Scientist: The target is a 14-3-3 domain-containing protein from Poaceae: MAAVDARVFYLKMKGDYHRYLAEFKTGAERKDAADSTLAAYQAAQDIAVKELPPTHPIRLGLALNFSVFYYEILSSPDRACSLAKQAFDEAISELDSLGEESYKDSTLIMQLLRDNLTLWTSDMQEDGGDEMRDANKPDEEQ

The starting nanobody, numbered sequentially along its chain, is: QVQLVESGGGLVQPGRSLRLSCAASGYTGPIPLMAWYRQAPGKQRELVASITSKGKTLYADSVKGRFTISRDNGKNTVYLQMNSLKPEDTAVYYCNVLLGEYWGQGTQVTVSS

This is the structural model for those sequences.
């Protein structure tokens, strides 16, 4: 694992640890854990965007977990969706750079990003659900 | 909603060829990644080949040199040319797009005397 890969991975793991704490803590301890998560993930992201290609499994995994942090811990679905969509779209644009050894890992994480976007976009639309399902019927079929 | 229609499966003798097609509809522009998977009885579904909209291909080791994936971006159609077929190629072949979001119903390929 290259030195840059290890540094991003370590910072992501630090964020993952604090996010786990935030998930089960409350009050001031939860806020402290969330602040630590944000700091670690942001530091990891700054390095990953500069140093790793968008299809790199560590960069994609960081984007996945960071977006989940925005959604689940910070209750920020707009930011979660924006981060996940940007990571997915950038990876899609560089699919031709994938080698065989990274293909399964990278495409799996990209699928998870897409699954979350689908789920989260559906959840956000529930506030306007009455309008989506009224007499005009959505174009979407089940 | 992307819909996938597979065709080209059948029963063939060992050493012969088949060409599978999968036409995708309901997607605007070229689909970024199209793939063929297969599943033999009692086995897990496995990737056979994939192709990006720019033509980068990837093949399973078991089919390299015998199978060729290709696509027509104008029709969002992916093809699998299967040459020198062997009994172990017998499986249901599935078209897949968008990293597992959409799957075809599958087309049976049987290689037997």
């Amino acid at each position: 694992m290259a030195a840059v890969d290890a540094r991003v991975f370590y910072l992501k793991m630090k964020g993952d640890y604090h996010r786990y704490l935030a998930e089960f803590k409350t009050g001031a301890e939860r806020k402290d854990a969330a602040d630590s998560t944000l700091a670690a993930y942001q530091a990891a992201q700054d390095i990953a965007v500069k140093e790793l290609p968008p299809t790199h499994p560590i960069r994609l995994g960081l984007a996945l977990n960071f977006s989940v942090f925005y959604y689940e811990i910070l209750s920020s679905p707009d930011r979660a969706c924006s981060l996940a969509k940007q990571a997915f779209d950038e990876a899609i644009s560089e699919l031709d750079s994938l080698g065989e050894e990274s293909y399964k890992d990278s495409t799996l994480i990209m699928q998870l990003l897409r699954d979350n976007l689908t789920l989260w976009t559906s959840d956000m639309q529930e506030d306007g659900g009455d309008e989506m399902r009224d007499a005009n019927k959505p174009d979407e079929e089940q | 909603q992307v819909q996938l229609v597979e065709s080209g499966g059948g029963l063939v003798q060992p050493g012969r060829s088949l060409r599978l097609s999968c036409a995708a509809s309901g997607y605007t522009g070229p689909i970024p990644l199209m793939a063929w998977y297969r599943q033999a009885p009692g086995k897990q579904r496995e990737l056979v080949a994939s192709i990006t909209s720019k033509g980068k291909t990837l093949y399973a080791d078991s089919v390299k040199g015998r199978f060729t994936i290709s696509r027509d971006n104008g029709k969002n159609t992916v093809y699998l040319q299967m040459n020198s077929l062997k009994p172990e190629d017998t499986a249901v072949y599935y078209c897949n797009v968008l990293l597992g979001e959409y799957w075809g119903q599958g087309t049976q390929v049987t290689v037997s005397s």

Colleague: Every structure and outcome here is a computed prediction, with no measurements behind it.

Scientist: Does changing the binder's serine 53 to arginine make it stick better to the target?

Colleague: Yes, predicted binding improves, and this candidate becomes the baseline. Ser53, in CDR2, has no steady contact with the target, whereas Arg53 just grazes the target's Asp96. Nearby, the backbone of binder Lys54 gains a hydrogen bond to Asp96, and binder Leu33 and Leu58 settle against target Ile92 and Lys104, respectively. A long, positive side chain plausibly suits this acidic spot, though the benefit may come partly from those other contacts.

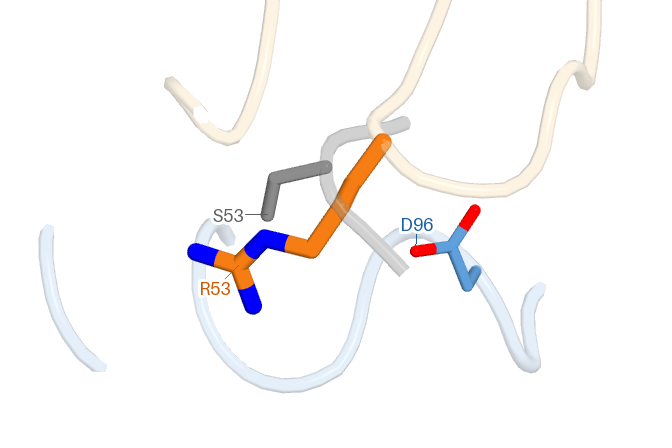
Serine 53 to arginine beside target Asp96, with the old side chain gray, the new one orange and the target blue. Here and below, any dashes link polar atoms that lie close in one sampled model; the discussion ignores those that don't recur across predictions.

Scientist: Does proline 32 to tyrosine weaken or strengthen the association?

Colleague: It weakens it in the prediction, so proline stays. Binder Pro32, in CDR1, rests against the target's Ile92, but tyrosine cannot be placed reliably, leaving no new contacts to interpret. Proline's compact ring restricts the backbone, and I suspect a large, mobile aromatic group disturbs either the loop's shape or its fit.

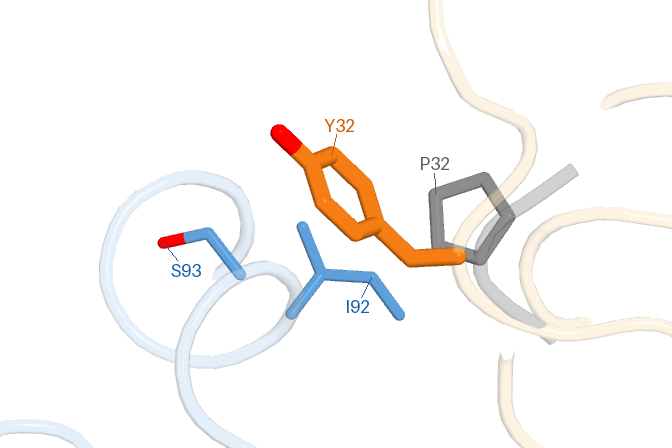
Proline 32 to tyrosine, with target Ile92 and Ser93.

Scientist: If we change lysine 56 to isoleucine, does the binder hold on any differently?

Colleague: Not really; the predicted hold is about the same, and the baseline keeps lysine. Lys56, in CDR2, hydrogen-bonds to the backbone of target Leu98, lies against target Glu100 and Tyr103, and forms a salt bridge with that glutamate. Isoleucine keeps only the packing. Elsewhere, binder Arg53 gains a salt bridge to target Asp96, binder Leu33 trades target Ile92 for Tyr103, and binder Thr52 lets go of target Leu95 and Asp96. The gains and losses may simply cancel.

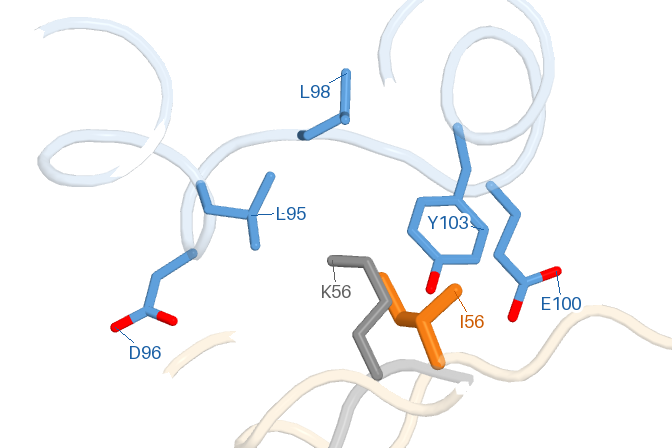
Lysine 56 to isoleucine, with target Leu95, Asp96, Leu98, Glu100 and Tyr103.

Scientist: Could threonine 52 to tyrosine weaken the interaction?

Colleague: Yes, it is predicted to weaken it greatly, and the candidate is dropped. Thr52, in CDR2, fits against the target's Leu95 and Tyr103 while hydrogen-bonding to its Asp96. The modelled position of the tyrosine is too uncertain to read. One possibility is that its ring needs more room than these close neighbours allow.

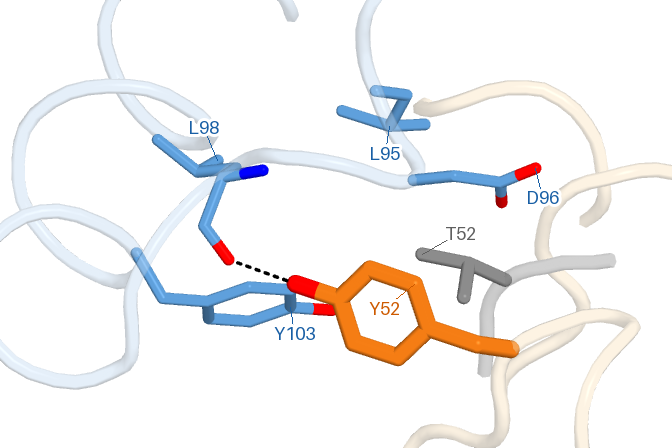
Threonine 52 to tyrosine, with target Leu95, Asp96, Leu98 and Tyr103.

Scientist: Does changing the binder's own leucine 98 to phenylalanine make it stick better?

Colleague: No, predicted binding gets worse, so the baseline is unchanged. This CDR3 leucine leans on the target's Ile92, and no dependable arrangement emerges for phenylalanine. Both side chains are hydrophobic, which suggests that the difficulty is the ring's size or flat shape.

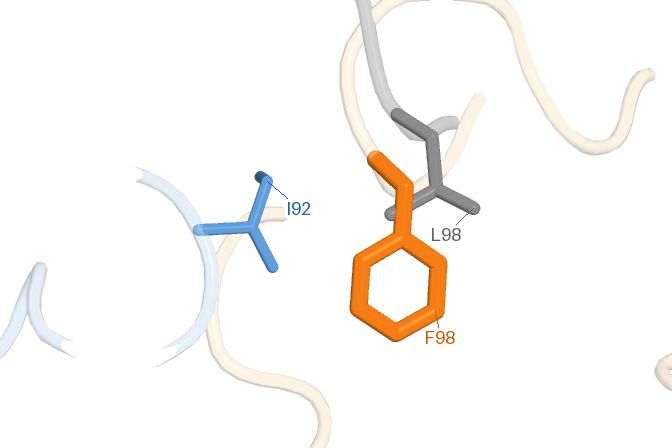
Binder leucine 98 to phenylalanine, beside target Ile92.

Scientist: Does threonine 52 to isoleucine weaken or strengthen the association?

Colleague: It strengthens the computed association, and Ile52 joins Arg53 in the baseline. Isoleucine keeps threonine's packing against target Leu95 and Tyr103 but gives up the hydrogen bond to target Asp96. That aspartate also loses its bond to the backbone of binder Lys54, while gaining a salt bridge with binder Arg53. Binder Leu33 comes away from target Ile92. Isoleucine branches close to the backbone, as threonine does, so it probably adds hydrophobic surface in a shape that fits where tyrosine's does not.

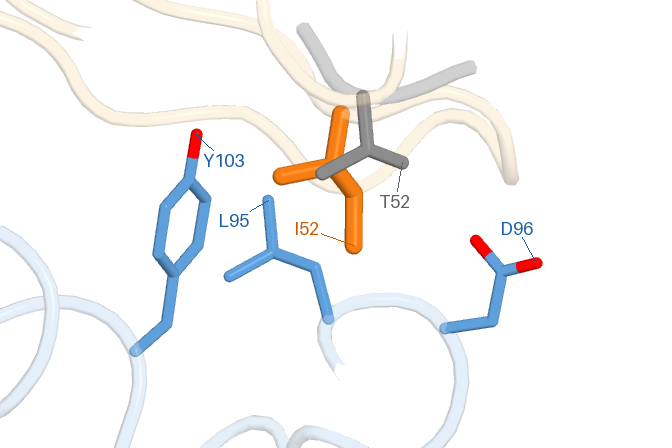
Threonine 52 to isoleucine, with target Leu95, Asp96 and Tyr103.

Scientist: On this baseline, does proline 32 to tyrosine change the binder's hold?

Colleague: Yes, it is predicted to lose much of its hold, and proline is retained. Binder Pro32 still meets target Ile92, and tyrosine again has no trustworthy placement. Seeing this on different baselines suggests a local preference for proline's small size or rigidity.

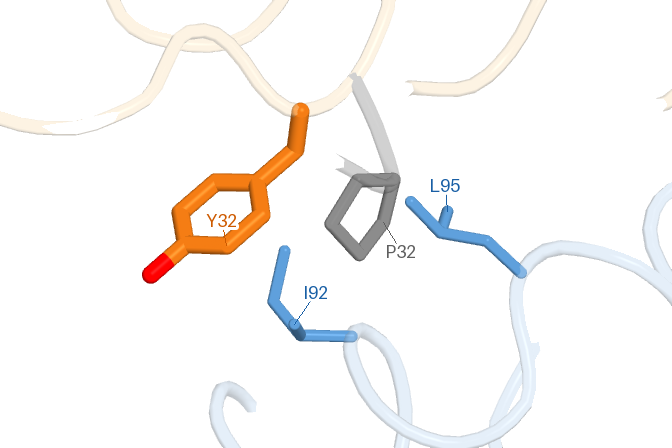
Proline 32 to tyrosine, with target Ile92 and Leu95.

Scientist: Could binder leucine 98 to asparagine weaken the interaction?

Colleague: Unlikely; it is expected to strengthen it, and Asn98 is carried forward. Asparagine sits against target Ile92 just as leucine does. Binder Arg53 adds packing against target Asp96, and binder Leu99 reaches target Thr107, although the salt bridge between binder Glu101 and target Arg114 disappears. The unchanged contact at position 98 doesn't explain the gain. Perhaps a smaller, polar side chain with a leucine-like outline lets its neighbours seat better.

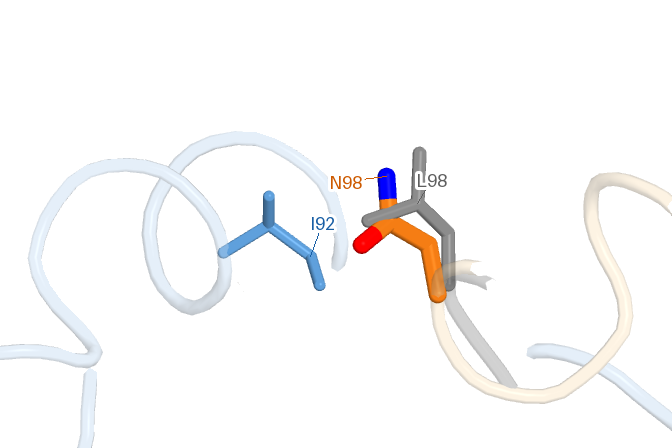
Binder leucine 98 to asparagine, beside target Ile92.

Scientist: Does asparagine 98 to tyrosine make the binder stick better?

Colleague: No, predicted binding is much worse, so asparagine stays. Tyrosine leaves asparagine's partner, target Ile92, and only brushes the target's Phe88, Thr107, Gln111 and Arg114. Target Thr107 now meets binder Leu33 instead of binder Leu99, and a backbone hydrogen bond between binder Ser50 and target Tyr103 is lost. As with phenylalanine, an aromatic ring seems to fit poorly here, and glancing contacts apparently cannot replace a snug one.

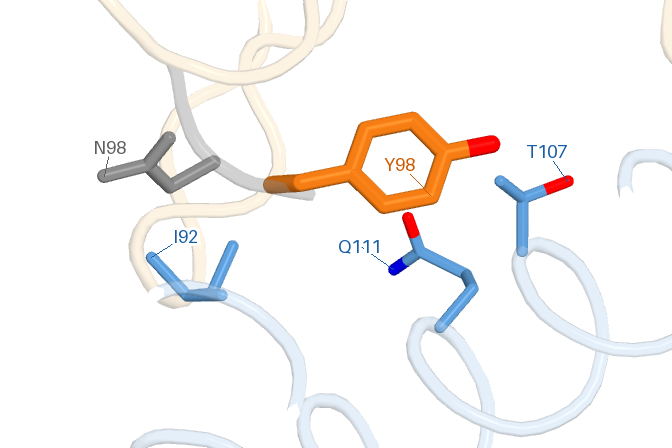
Asparagine 98 to tyrosine, with target Ile92, Thr107 and Gln111.

Scientist: Does leucine 99 to histidine weaken or strengthen the association?

Colleague: It weakens it sharply in the prediction and is not kept. Leu99, in CDR3, nestles among the target's Phe88, Thr107, Met110 and Gln111, with a backbone hydrogen bond to that glutamine. Where histidine would sit is unresolved. Its polar, rigid ring is probably a poor match for this largely hydrophobic patch.

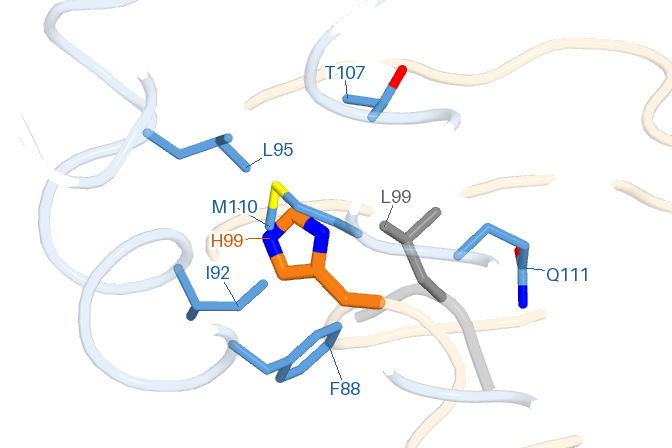
Leucine 99 to histidine, overlaid on the earlier design's pose, with target Phe88, Ile92, Leu95, Thr107, Met110 and Gln111.

Scientist: If we change leucine 99 to aspartate, does the binder hold on any differently?

Colleague: Yes, its modelled hold is far weaker, and leucine remains. Aspartate still touches target Phe88 and Gln111, but loses target Thr107 and Met110 along with the backbone hydrogen bond. Taking a charged group out of water is costly without an opposite charge to meet it. Together with histidine, this points to a need for a nonpolar side chain here.

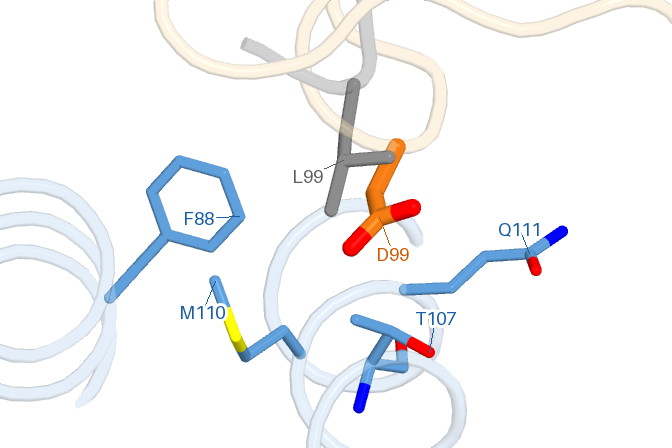
Leucine 99 to aspartate, with target Phe88, Thr107, Met110 and Gln111.

Scientist: Could leucine 33 to glutamate weaken the interaction?

Colleague: Yes, a large weakening is predicted, so the baseline stands. Either side chain at this CDR1 position lies against target Leu95, but glutamate brings a charge to that oily surface, which is the likely problem. Binder Ser50 also loses its backbone hydrogen bond with target Tyr103, and binder Leu99 its packing against target Gln111. Binder Lys56 gains contact with target Glu100, and binder Glu101 regains its salt bridge to target Arg114, evidently without making up the difference.

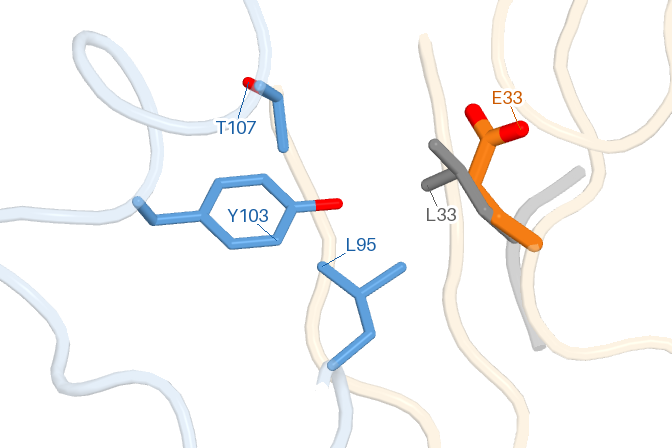
Leucine 33 to glutamate, with target Leu95, Tyr103 and Thr107.

Scientist: Does asparagine 98 to valine make the binder stick better?

Colleague: No, computed binding is far worse, and Asn98 is retained. Valine loses target Ile92 and only skims target Phe88. The salt bridge from binder Glu101 to target Arg114 returns, but binder Tyr37 loses its hydrogen bond to target Gln111, binder Ser50 its backbone bond with target Tyr103, and binder Leu99 its contact with target Thr107. Leucine and asparagine both branch a carbon farther out than valine, so shape may matter more here than hydrophobicity.

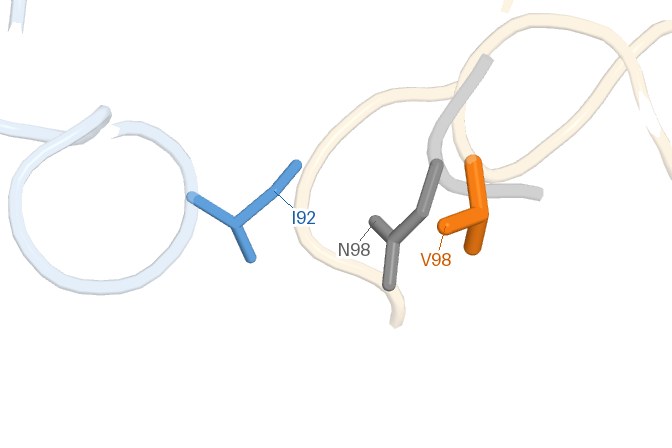
Asparagine 98 to valine, beside target Ile92.

Scientist: Does leucine 58 to phenylalanine weaken or strengthen the association?

Colleague: It is predicted to weaken it, so leucine stays. Leu58, in CDR2, lies across the target's Tyr103 and Lys104; phenylalanine keeps Tyr103 but exchanges Lys104 for target Glu100, which binder Lys56 now also touches. Meanwhile, Tyr103 loses its packing with binder Ile52 and Lys56 and the backbone hydrogen bond with binder Ser50. The larger ring appears to loosen the cluster around that target tyrosine.

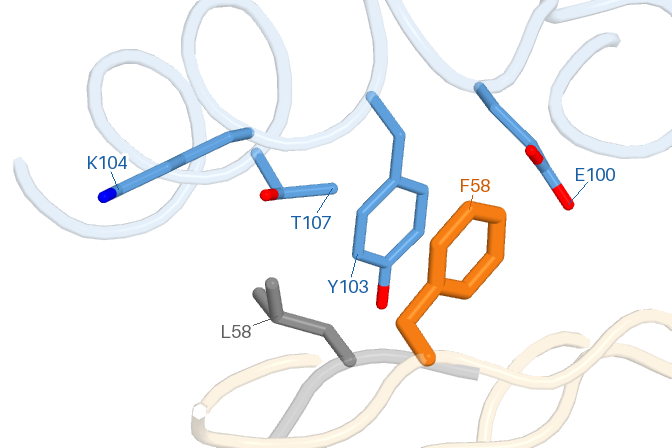
Leucine 58 to phenylalanine, with target Glu100, Tyr103, Lys104 and Thr107.

Scientist: If we change leucine 33 to isoleucine, does the binder hold on any differently?

Colleague: Yes, it is expected to hold on better, and Ile33 enters the baseline. Like leucine, it rests against target Leu95, and the only other change is that binder Leu99 parts from target Phe88. These contacts don't account for the improvement. Unlike glutamate, isoleucine keeps the site nonpolar, and its branching may fit more comfortably.

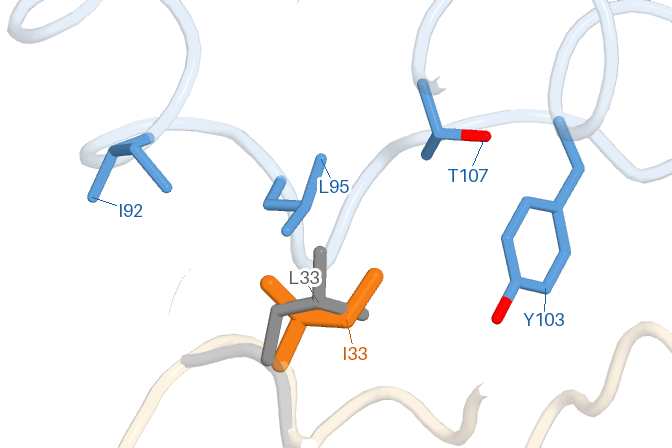
Leucine 33 to isoleucine, with target Ile92, Leu95, Tyr103 and Thr107.

Scientist: Which candidate is best overall?

Colleague: The one combining leucine 33 to isoleucine, threonine 52 to isoleucine, serine 53 to arginine and leucine 98 to asparagine. It is predicted to bind far better than the starting nanobody, and its interface is modelled with confidence. Its sequence is: QVQLVESGGGLVQPGRSLRLSCAASGYTGPIPIMAWYRQAPGKQRELVASIIRKGKTLYADSVKGRFTISRDNGKNTVYLQMNSLKPEDTAVYYCNVNLGEYWGQGTQVTVSS

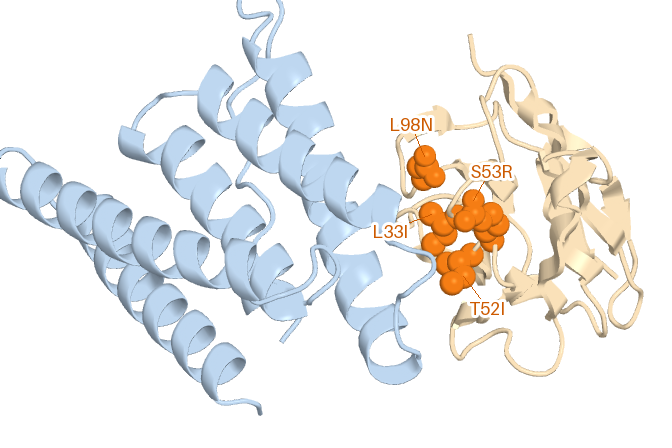
The whole final complex, with the target pale blue, the binder pale orange and the side chains that differ from the start as orange spheres.

Scientist: What does this target want from a binder?

Colleague: The predictions favor medium-sized aliphatic side chains at the heart of the interface: binder Ile33 and Ile52 against target Leu95, binder Ile52 and Leu58 around target Tyr103, and binder Leu99 against target Thr107, Met110 and Gln111. Beside target Ile92, they favor the binder's compact Pro32 and Asn98. A positive charge at binder position 53 suits target Asp96, while binder Tyr37, Ser50 and Lys56 supply hydrogen bonds to the target's Gln111, Tyr103 and Leu98 backbone, respectively, though position 56 also tolerates isoleucine.

They disfavor the aromatic replacements tried at binder positions 32, 52, 58 and 98, acidic side chains at 33 and 99, histidine at 99 and valine at 98. The salt bridge to target Arg114 appears dispensable, so the predictions put close nonpolar packing and an intact cluster around target Tyr103 ahead of it.